Designing a minibinder for a 3-oxoacyl-ACP reductase from Gammaproteobacteria

Target sequence: MAVMAITGGTAGVGKATALRFAQAGYDVGIIARDGRSLEATKQELLRCGVRVHTVQADVANADAILTAAGEIENRLGAIEVWVNNAMCAVLAPFRAMTTTNLDG

Starting binder: MSKEDELALEKIDEAIELIDKKYGDYLVLIIIDQEKGKITLELYPKSDLSPEKRKIIVYPYKEEN

Predicted starting complex, target first:
Amino acid sequence: MAVMAITGGTAGVGKATALRFAQAGYDVGIIARDGRSLEATKQELLRCGVRVHTVQADVANADAILTAAGEIENRLGAIEVWVNNAMCAVLAPFRAMTTTNLDG
Amino acid sequence: MSKEDELALEKIDEAIELIDKKYGDYLVLIIIDQEKGKITLELYPKSDLSPEKRKIIVYPYKEEN
Repeated sequence: MAVMAITGGTAGVGKATALRFAQAGYDVGIIARDGRSLEATKQELLRCGVRVHTVQADVANADAILTAAGEIENRLGAIEVWVNNAMCAVLAPFRAMTTTNLDG
Repeated sequence: MSKEDELALEKIDEAIELIDKKYGDYLVLIIIDQEKGKITLELYPKSDLSPEKRKIIVYPYKEEN
């Protein structure tokens, strides 16, 4: 089963994005600061029939994000899609092979 | 939810479909610009995903522009 991870996915576009991936059958890892928002979002995602792992962390802290990514991968498997919705970006190779913008 | 949010979500739906159909051999980084309702996809071959090659891109990511 494919795994996606998202920073700041407990409200707004981030939460809606996580829901769209869960509806498409992705297991979902969520990293955010607020534990109550994380738990509420987890319950919504679980109703899509996928696995969910939440990590409470300061998303402005790169080391915390790296640790959170490791936890998600331990629980759900290798992250195949990473969504940078909050301040800190996470895993990327030194260069992209292809960059695609989906704006109008 | 704003118009920009709705546009971004439409693009997320398109991205999910593309990933499922075309980019299964890639790690996909999706960057959401909430203020502009835009997304960017960066595609990295999974063959390049050994633990030694992973890096954190700290937001805001700007290399001198």

The structures and effects described here are a model's predictions, plausible but untested by experiment.

Problem. The starting binder is our baseline. Step 1 changes it by T40K/L41Q/K46I/R54Y. Its K46 and R54 form salt bridges with the target's E80 and E73, while T40 and L41 have no steady partner. What happens to the complex?

Solution. Predicted affinity decreases sharply, and the model finds no convincing placement for the binder. Removing the positive charges that face these glutamates is a plausible cause, but the four changes cannot be separated.

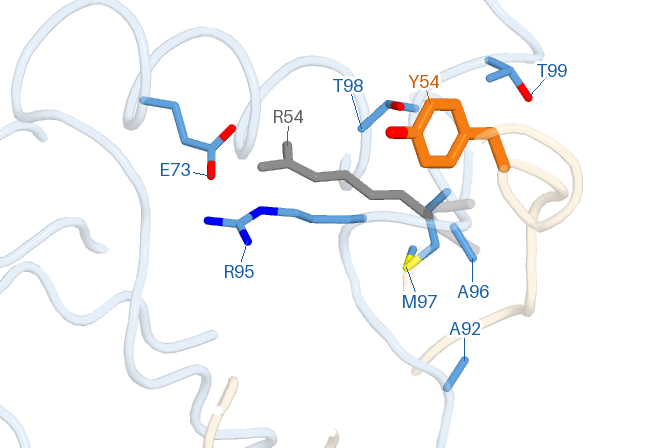
R54Y near the target's E73 and R95, with the old side chain gray, the new one orange and target residues blue. Dashes in these pictures mark polar contacts in a single prediction; the discussion ignores those that don't recur across predictions.

Problem. Step 2 is L9V/L41S. L9, in the binder's helix, rests against the target's A16, and L41 has no lasting contact. Does trimming these leucines matter?

Solution. The modelled interaction gets weaker. The binder shifts, V9 meets the target's R20 instead, and S41 finds no partner. Valine is shorter and less suited to helices, though serine might also unsettle the binder's second strand.

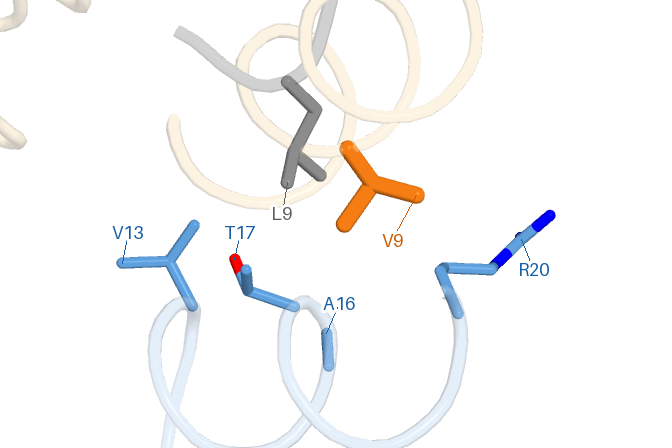
L9V with the target's V13, A16, T17 and R20.

Problem. The binder's I56 lies against the target's L66, and its I39 has no steady contact. How does step 3, I39H/I56M, fare?

Solution. It comes out behind in the prediction. H39 only grazes the target's V13, and M56 loses L66. As the binder moves, its D13 and K46 stop packing against the target's R20 and E80. Isoleucine favors strands, so these two may help hold the binder's shape.

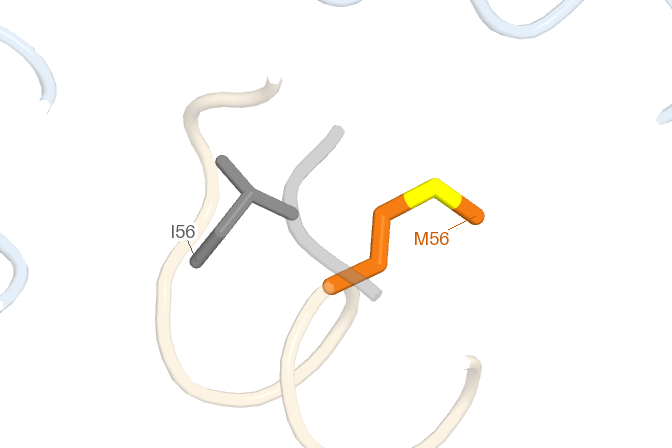
I56M, with the old binder laid onto the new pose and no target residue close enough to draw.

Problem. Step 4 tries D5M/P45F. The binder's D5 touches the target's V13, while P45 has no regular partner. What do two larger, nonpolar side chains bring?

Solution. They are predicted to destabilize the complex. M5 reaches the target's G12 as well as V13, and F45 touches nothing steadily. The binder repositions, gaining some packing but losing hydrogen bonds from D20 to the target's Y26 and from V28's backbone to the target's E80. Those losses may outweigh the gains.

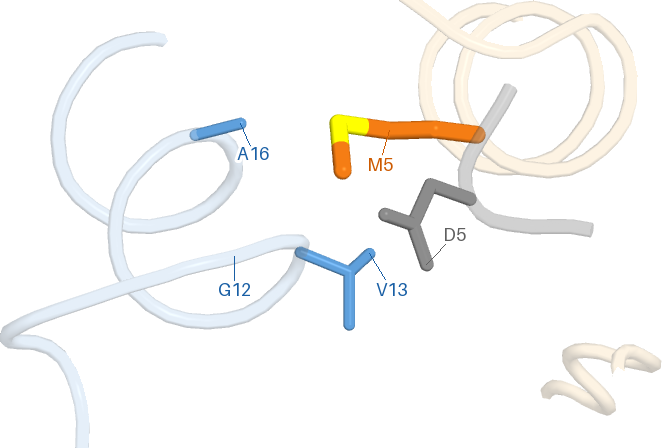
D5M beside the target's G12, V13 and A16.

Problem. The binder's I16 nestles against the target's R20 and F21, and its E42 has no steady contact. Where does step 5, I16V/E42R, leave us?

Solution. Predicted affinity decreases. V16 keeps F21 but no longer reaches R20, R42 merely brushes the target's T98 to T100, and the binder's D20 loses its hydrogen bond. Valine may be too short to fill this spot, although arginine could share the blame.

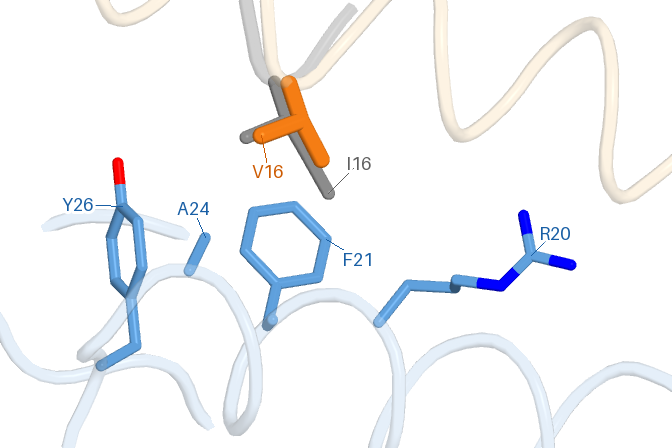
I16V among the target's R20, F21, A24 and Y26.

Problem. Step 6, L9F/E42Q, puts a ring on the binder where L9 meets the target's A16 and neutralizes the unpartnered E42. What follows?

Solution. The modelled interaction weakens. F9 still touches A16, and Q42 skims the target's T98 and T99. The binder shifts so that its A8 and I12 gain contacts while D13 stops packing against the target's R20. The ring may be nudging the helix out of its seat.

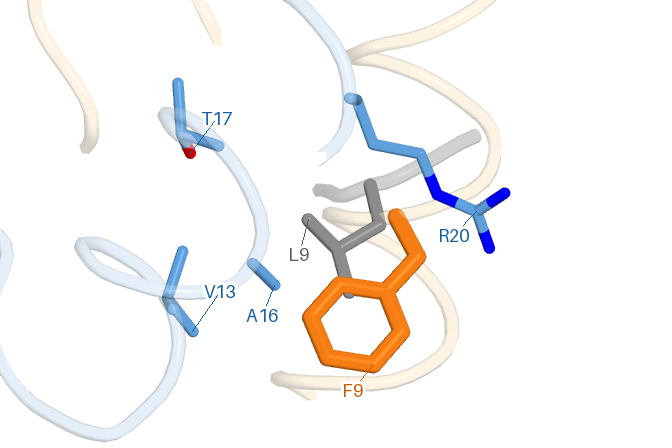
L9F with the target's V13, A16, T17 and R20.

Problem. Neither L43 nor K55 of the binder touches the target consistently. What should we expect from step 7, L43S/K55Y?

Solution. This variant falls behind in the prediction. Y55 finds the target's L91, and the binder's L29 and L49 gain contacts as it moves, but its I30 loses the target's V81. S43 has no partner. Peripheral gains perhaps cannot repay disturbed central packing.

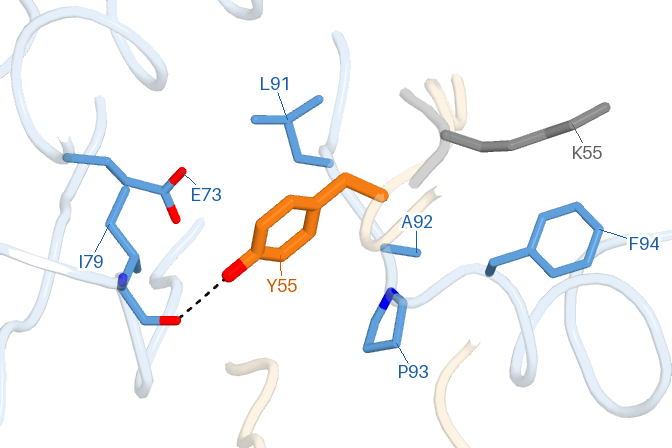
K55Y near the target's L91, A92, P93 and F94.

Problem. Step 8 combines D20M/T40P/P45I/I57Y. Of the binder's four old residues, only D20 has a steady contact, a hydrogen bond to the target's Y26. How does the model respond?

Solution. The modelled interaction gets much weaker, and no reliable arrangement emerges. Proline at 40 is a suspect, since it lacks the backbone NH that strands use for pairing, but nothing isolates it.

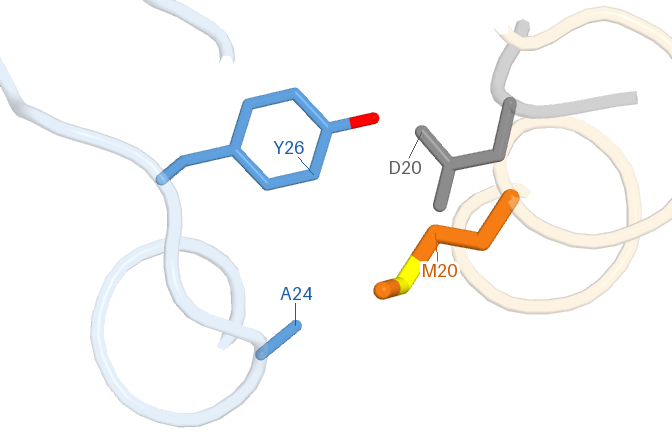
D20M near the target's A24 and Y26.

Problem. Step 9 alters the binder's loops with G24E/Q34R. G24 has no steady partner, and Q34 hydrogen bonds to the target's N85. What is the effect?

Solution. Predicted affinity increases, and G24E/Q34R enters the baseline. The binder settles differently, with R34 against the target's V13 and E24 making no lasting contact. Arginine's long stem may suit that valine, or replacing glycine may stiffen a loop; either could be responsible.

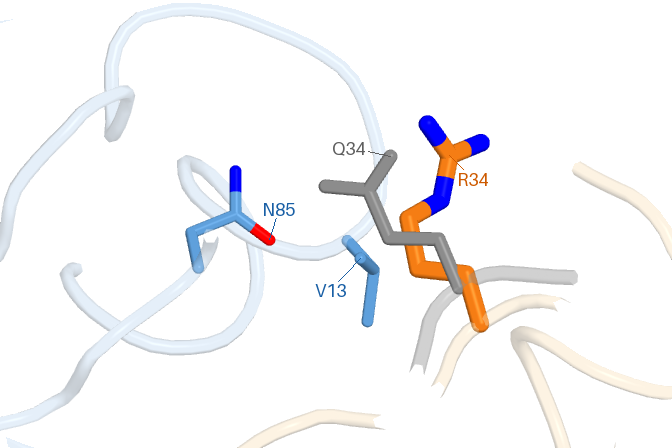
Q34R with the target's V13 and N85.

Problem. In this baseline, the binder's Y61 lies against the target's M87, and its E42 remains unpartnered. How does step 10, E42K/Y61I, compare?

Solution. Predicted affinity is about level, so the baseline stays. I61 touches the target's A89 instead, and K42 grazes A96, T98 and T99. The binder's L27 gains packing with the target's E80, and its L41 a backbone hydrogen bond to the target's T100. Added contacts need not add predicted strength.

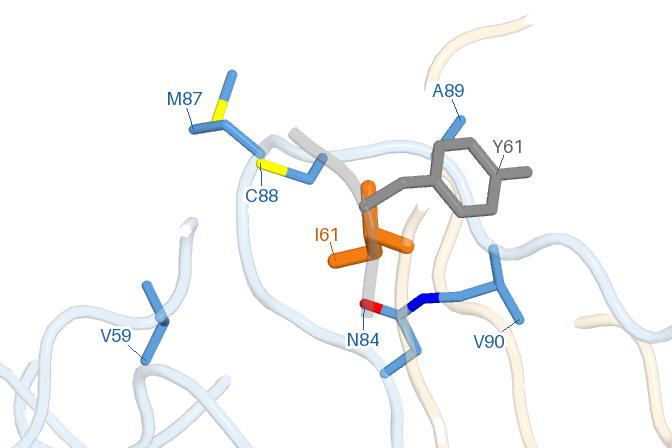
Y61I near the target's M87 and A89.

Problem. The binder's L9 now spans the target's V13 and A16, while its L43 has no steady contact. What does step 11, L9Y/L43H, do?

Solution. It is predicted to destabilize the complex. Y9 keeps only A16, and H43 finds no partner. In the shifted binder, A8, I12 and I19 gain contacts, but D5 loses the target's V13. As with phenylalanine, a ring may fit here less well than leucine.

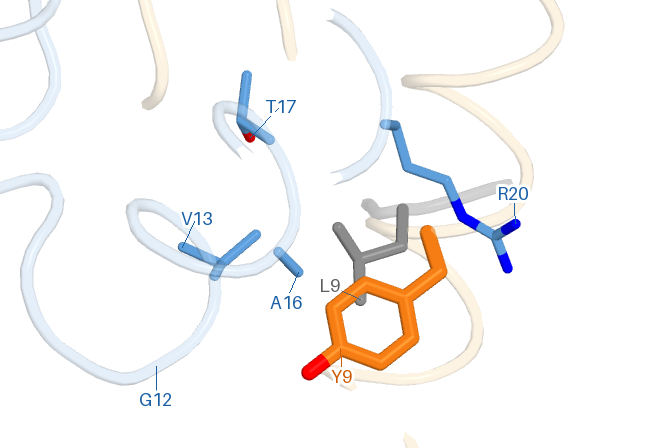
L9Y among the target's V13, A16, T17 and R20.

Problem. Step 12 is L9Y/I56M. The binder's L9 touches the target's V13 and A16, and its I56 no longer has a steady partner. What does this pairing yield?

Solution. The modelled interaction gets weaker. The binder moves, Y9 meets the target's A16 and R20, M56 stays unpartnered, and D5 again loses V13. Valine, phenylalanine and tyrosine at position 9 have all accompanied setbacks, suggesting that leucine fits best, though none was tested alone.

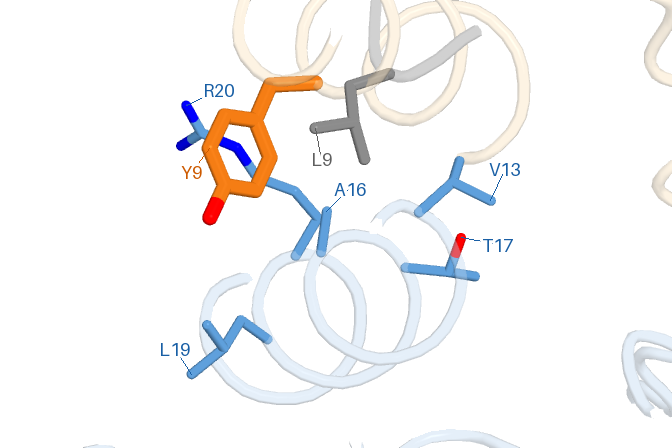
L9Y beside the target's A16, L19 and R20.

Problem. The binder's R34 leans on the target's V13, and its Y61 on the target's M87. How will step 13, R34N/Y61F, turn out?

Solution. It comes out ahead in the prediction and becomes the baseline. N34 hardly reaches V13, and F61 has no steady contact. The binder shifts, bringing its D20 and L27 against the target's Y26 and E80 while its I19 leaves the target's V81. The changed residues' own contacts do not explain the gain.

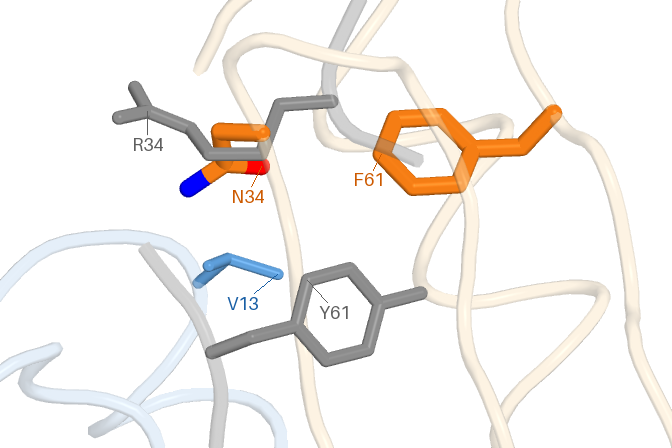
R34N/Y61F with the target's V13, the old binder laid onto the new pose.

Problem. Step 14 introduces charges with I12R/L29K. The binder's I12 sits against the target's T17, and its L29 against the target's W82 and L91. How are the charges received?

Solution. Predicted affinity drops steeply. R12 keeps T17, reaches the target's R20 and hydrogen bonds to the backbone of A16, but K29 only skims W82, A92 and F94. Lysine probably suits this hydrophobic patch poorly, and R12 may be repelled by R20.

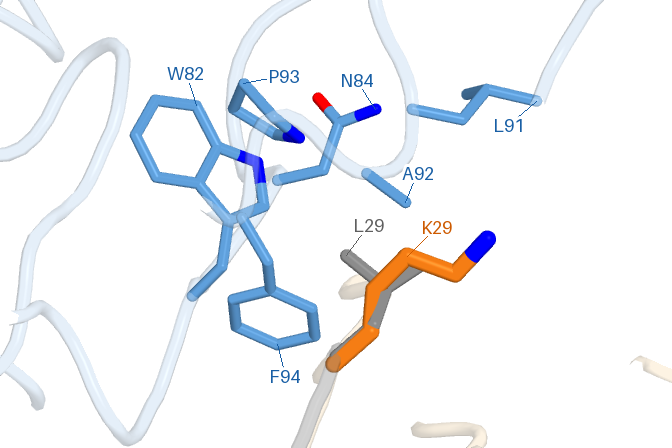
L29K near the target's W82, L91, A92 and F94.

Problem. Step 15 is D5I/L9Y/I12D/L29I. On the target, D5 grazes V13, L9 touches V13 and A16, I12 meets T17, and L29 rests against W82 and L91. What is the net result?

Solution. The changes are predicted to destabilize the complex greatly. The binder shifts, and although Y9 hydrogen bonds to the target's T17 and V13 backbone, I5 has no partner, D12 trades T17 for R20, and I29 keeps only W82. Both steps altering positions 12 and 29 fare very poorly, so one or both probably need their original hydrophobic shape.

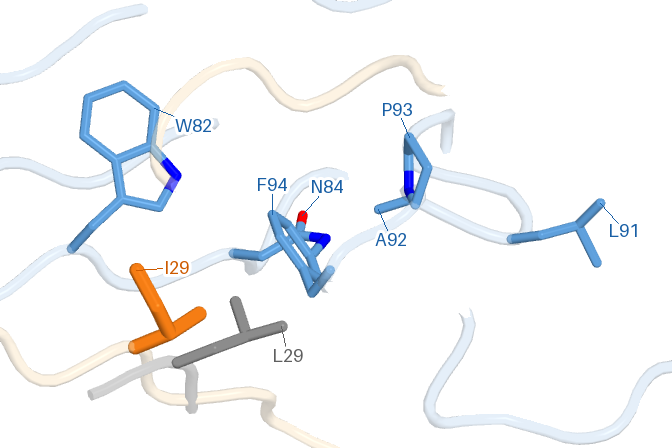
L29I near the target's W82, L91 and F94.

Problem. The binder's D20 both touches and hydrogen bonds to the target's Y26, while its Y23 has no steady contact. What comes of step 16, D20L/Y23L?

Solution. The modelled interaction is essentially unchanged, and the baseline stands. L20 lies against Y26 without the hydrogen bond, L23 has no partner, and the binder's I19 picks up the target's F21 and V81. Nonpolar packing may compensate for the lost bond.

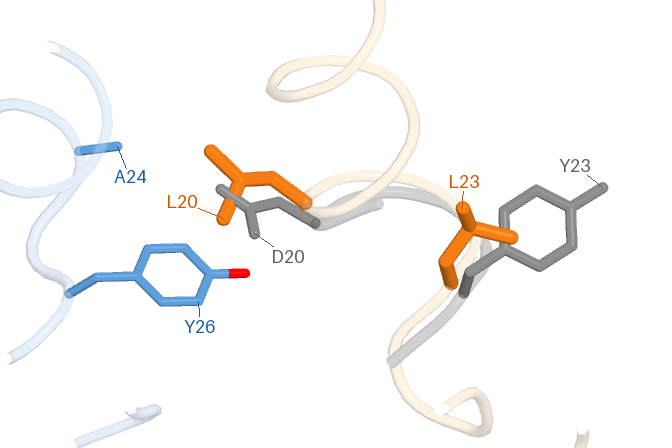
D20L/Y23L with the target's A24 and Y26.

Problem. Step 17 brings E14K/K22R/N34R/Y59F. The binder's N34 brushes the target's V13, and the other three have no lasting contact. Which way does the prediction go?

Solution. The modelled interaction gets stronger, and all four changes join the baseline. R34 likewise only brushes V13, and the others remain unpartnered. The contacts offer no explanation; the binder's overall charge or internal stability might.

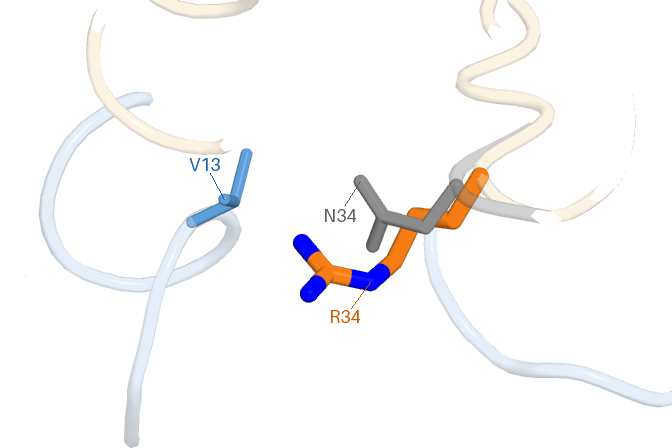
N34R beside the target's V13.

Problem. The binder's L27 touches the target's E80 and F94, and its K46 packs and forms a salt bridge with that E80. What does step 18, L27E/K46L, do?

Solution. Predicted affinity decreases. E27 gains a salt bridge to the target's R95 and hydrogen bonds to the backbone of F94 and R95, yet it stays against the negative E80. L46 loses E80 and only grazes R95, and the binder's Y44 stops packing against R95. Losing the lysine, as in step 1, and placing acid beside acid may cost more than the new bonds return.

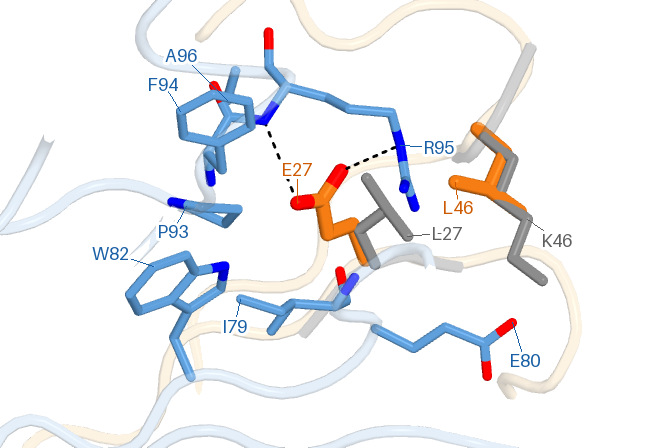
L27E/K46L near the target's E80, F94 and R95.

Problem. Step 19 is I19M/P51S. The binder's I19 rests against the target's V81, and its P51 has no steady partner. How does this pair perform?

Solution. It ends up behind in the prediction. M19 reaches the target's F21 as well as V81, and S51 stays unpartnered. However, the binder's D20, L29 and Y44 lose packing with the target's Y26, A92 and R95, respectively. Methionine's length or a looser loop without proline could disturb the fit.

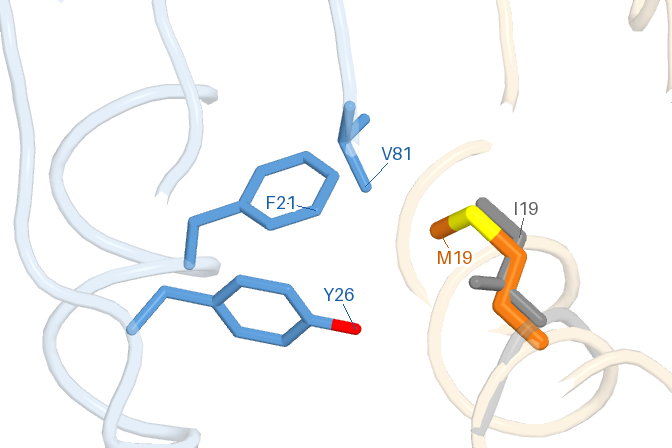
I19M with the target's F21, Y26 and V81.

The best design is therefore the one from step 17, carrying E14K/K22R/G24E/Q34R/Y59F/Y61F. It comes out far ahead of the start in the prediction, and the model is confident in its interface.

Final binder: MSKEDELALEKIDKAIELIDKRYEDYLVLIIIDREKGKITLELYPKSDLSPEKRKIIVFPFKEEN

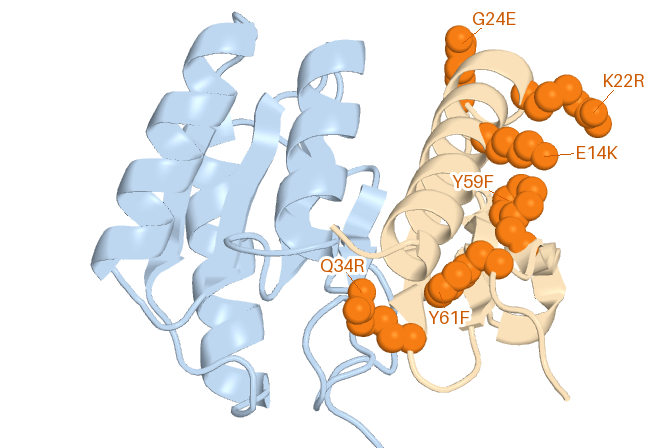
The whole final complex, with the target pale blue, the binder pale orange and the side chains that differ from the start as orange spheres.

What does this target want from a binder? The predictions favor a strand that pairs with its own, the backbones of the binder's V28, I30 and I32 hydrogen bonding to the target's E80, W82 and N84. Their branched, nonpolar side chains cover the target's V13, F21, V81 and V83. Alongside, the binder's helix offers medium-sized hydrophobic residues: L9 for A16, I12 for T17, I16 for R20 and F21, and I19 for V81. The binder's L27, L29, Y44 and L49 gather around the target's F94, with L29 also covering W82 and Y44 hydrogen bonding to R95.

The predictions also favor complementary charges, the binder's D13 facing the target's R20 and its K46 facing E80. Binder position 20 appears to accept either aspartate or leucine against the target's Y26. They argue against resizing L9, shortening I16, putting charges at 12 and 29, or removing K46, although every such change came with others. The gains arose at positions with little or no target contact in the final complex, so the favored approach is to preserve the central interface and explore around it.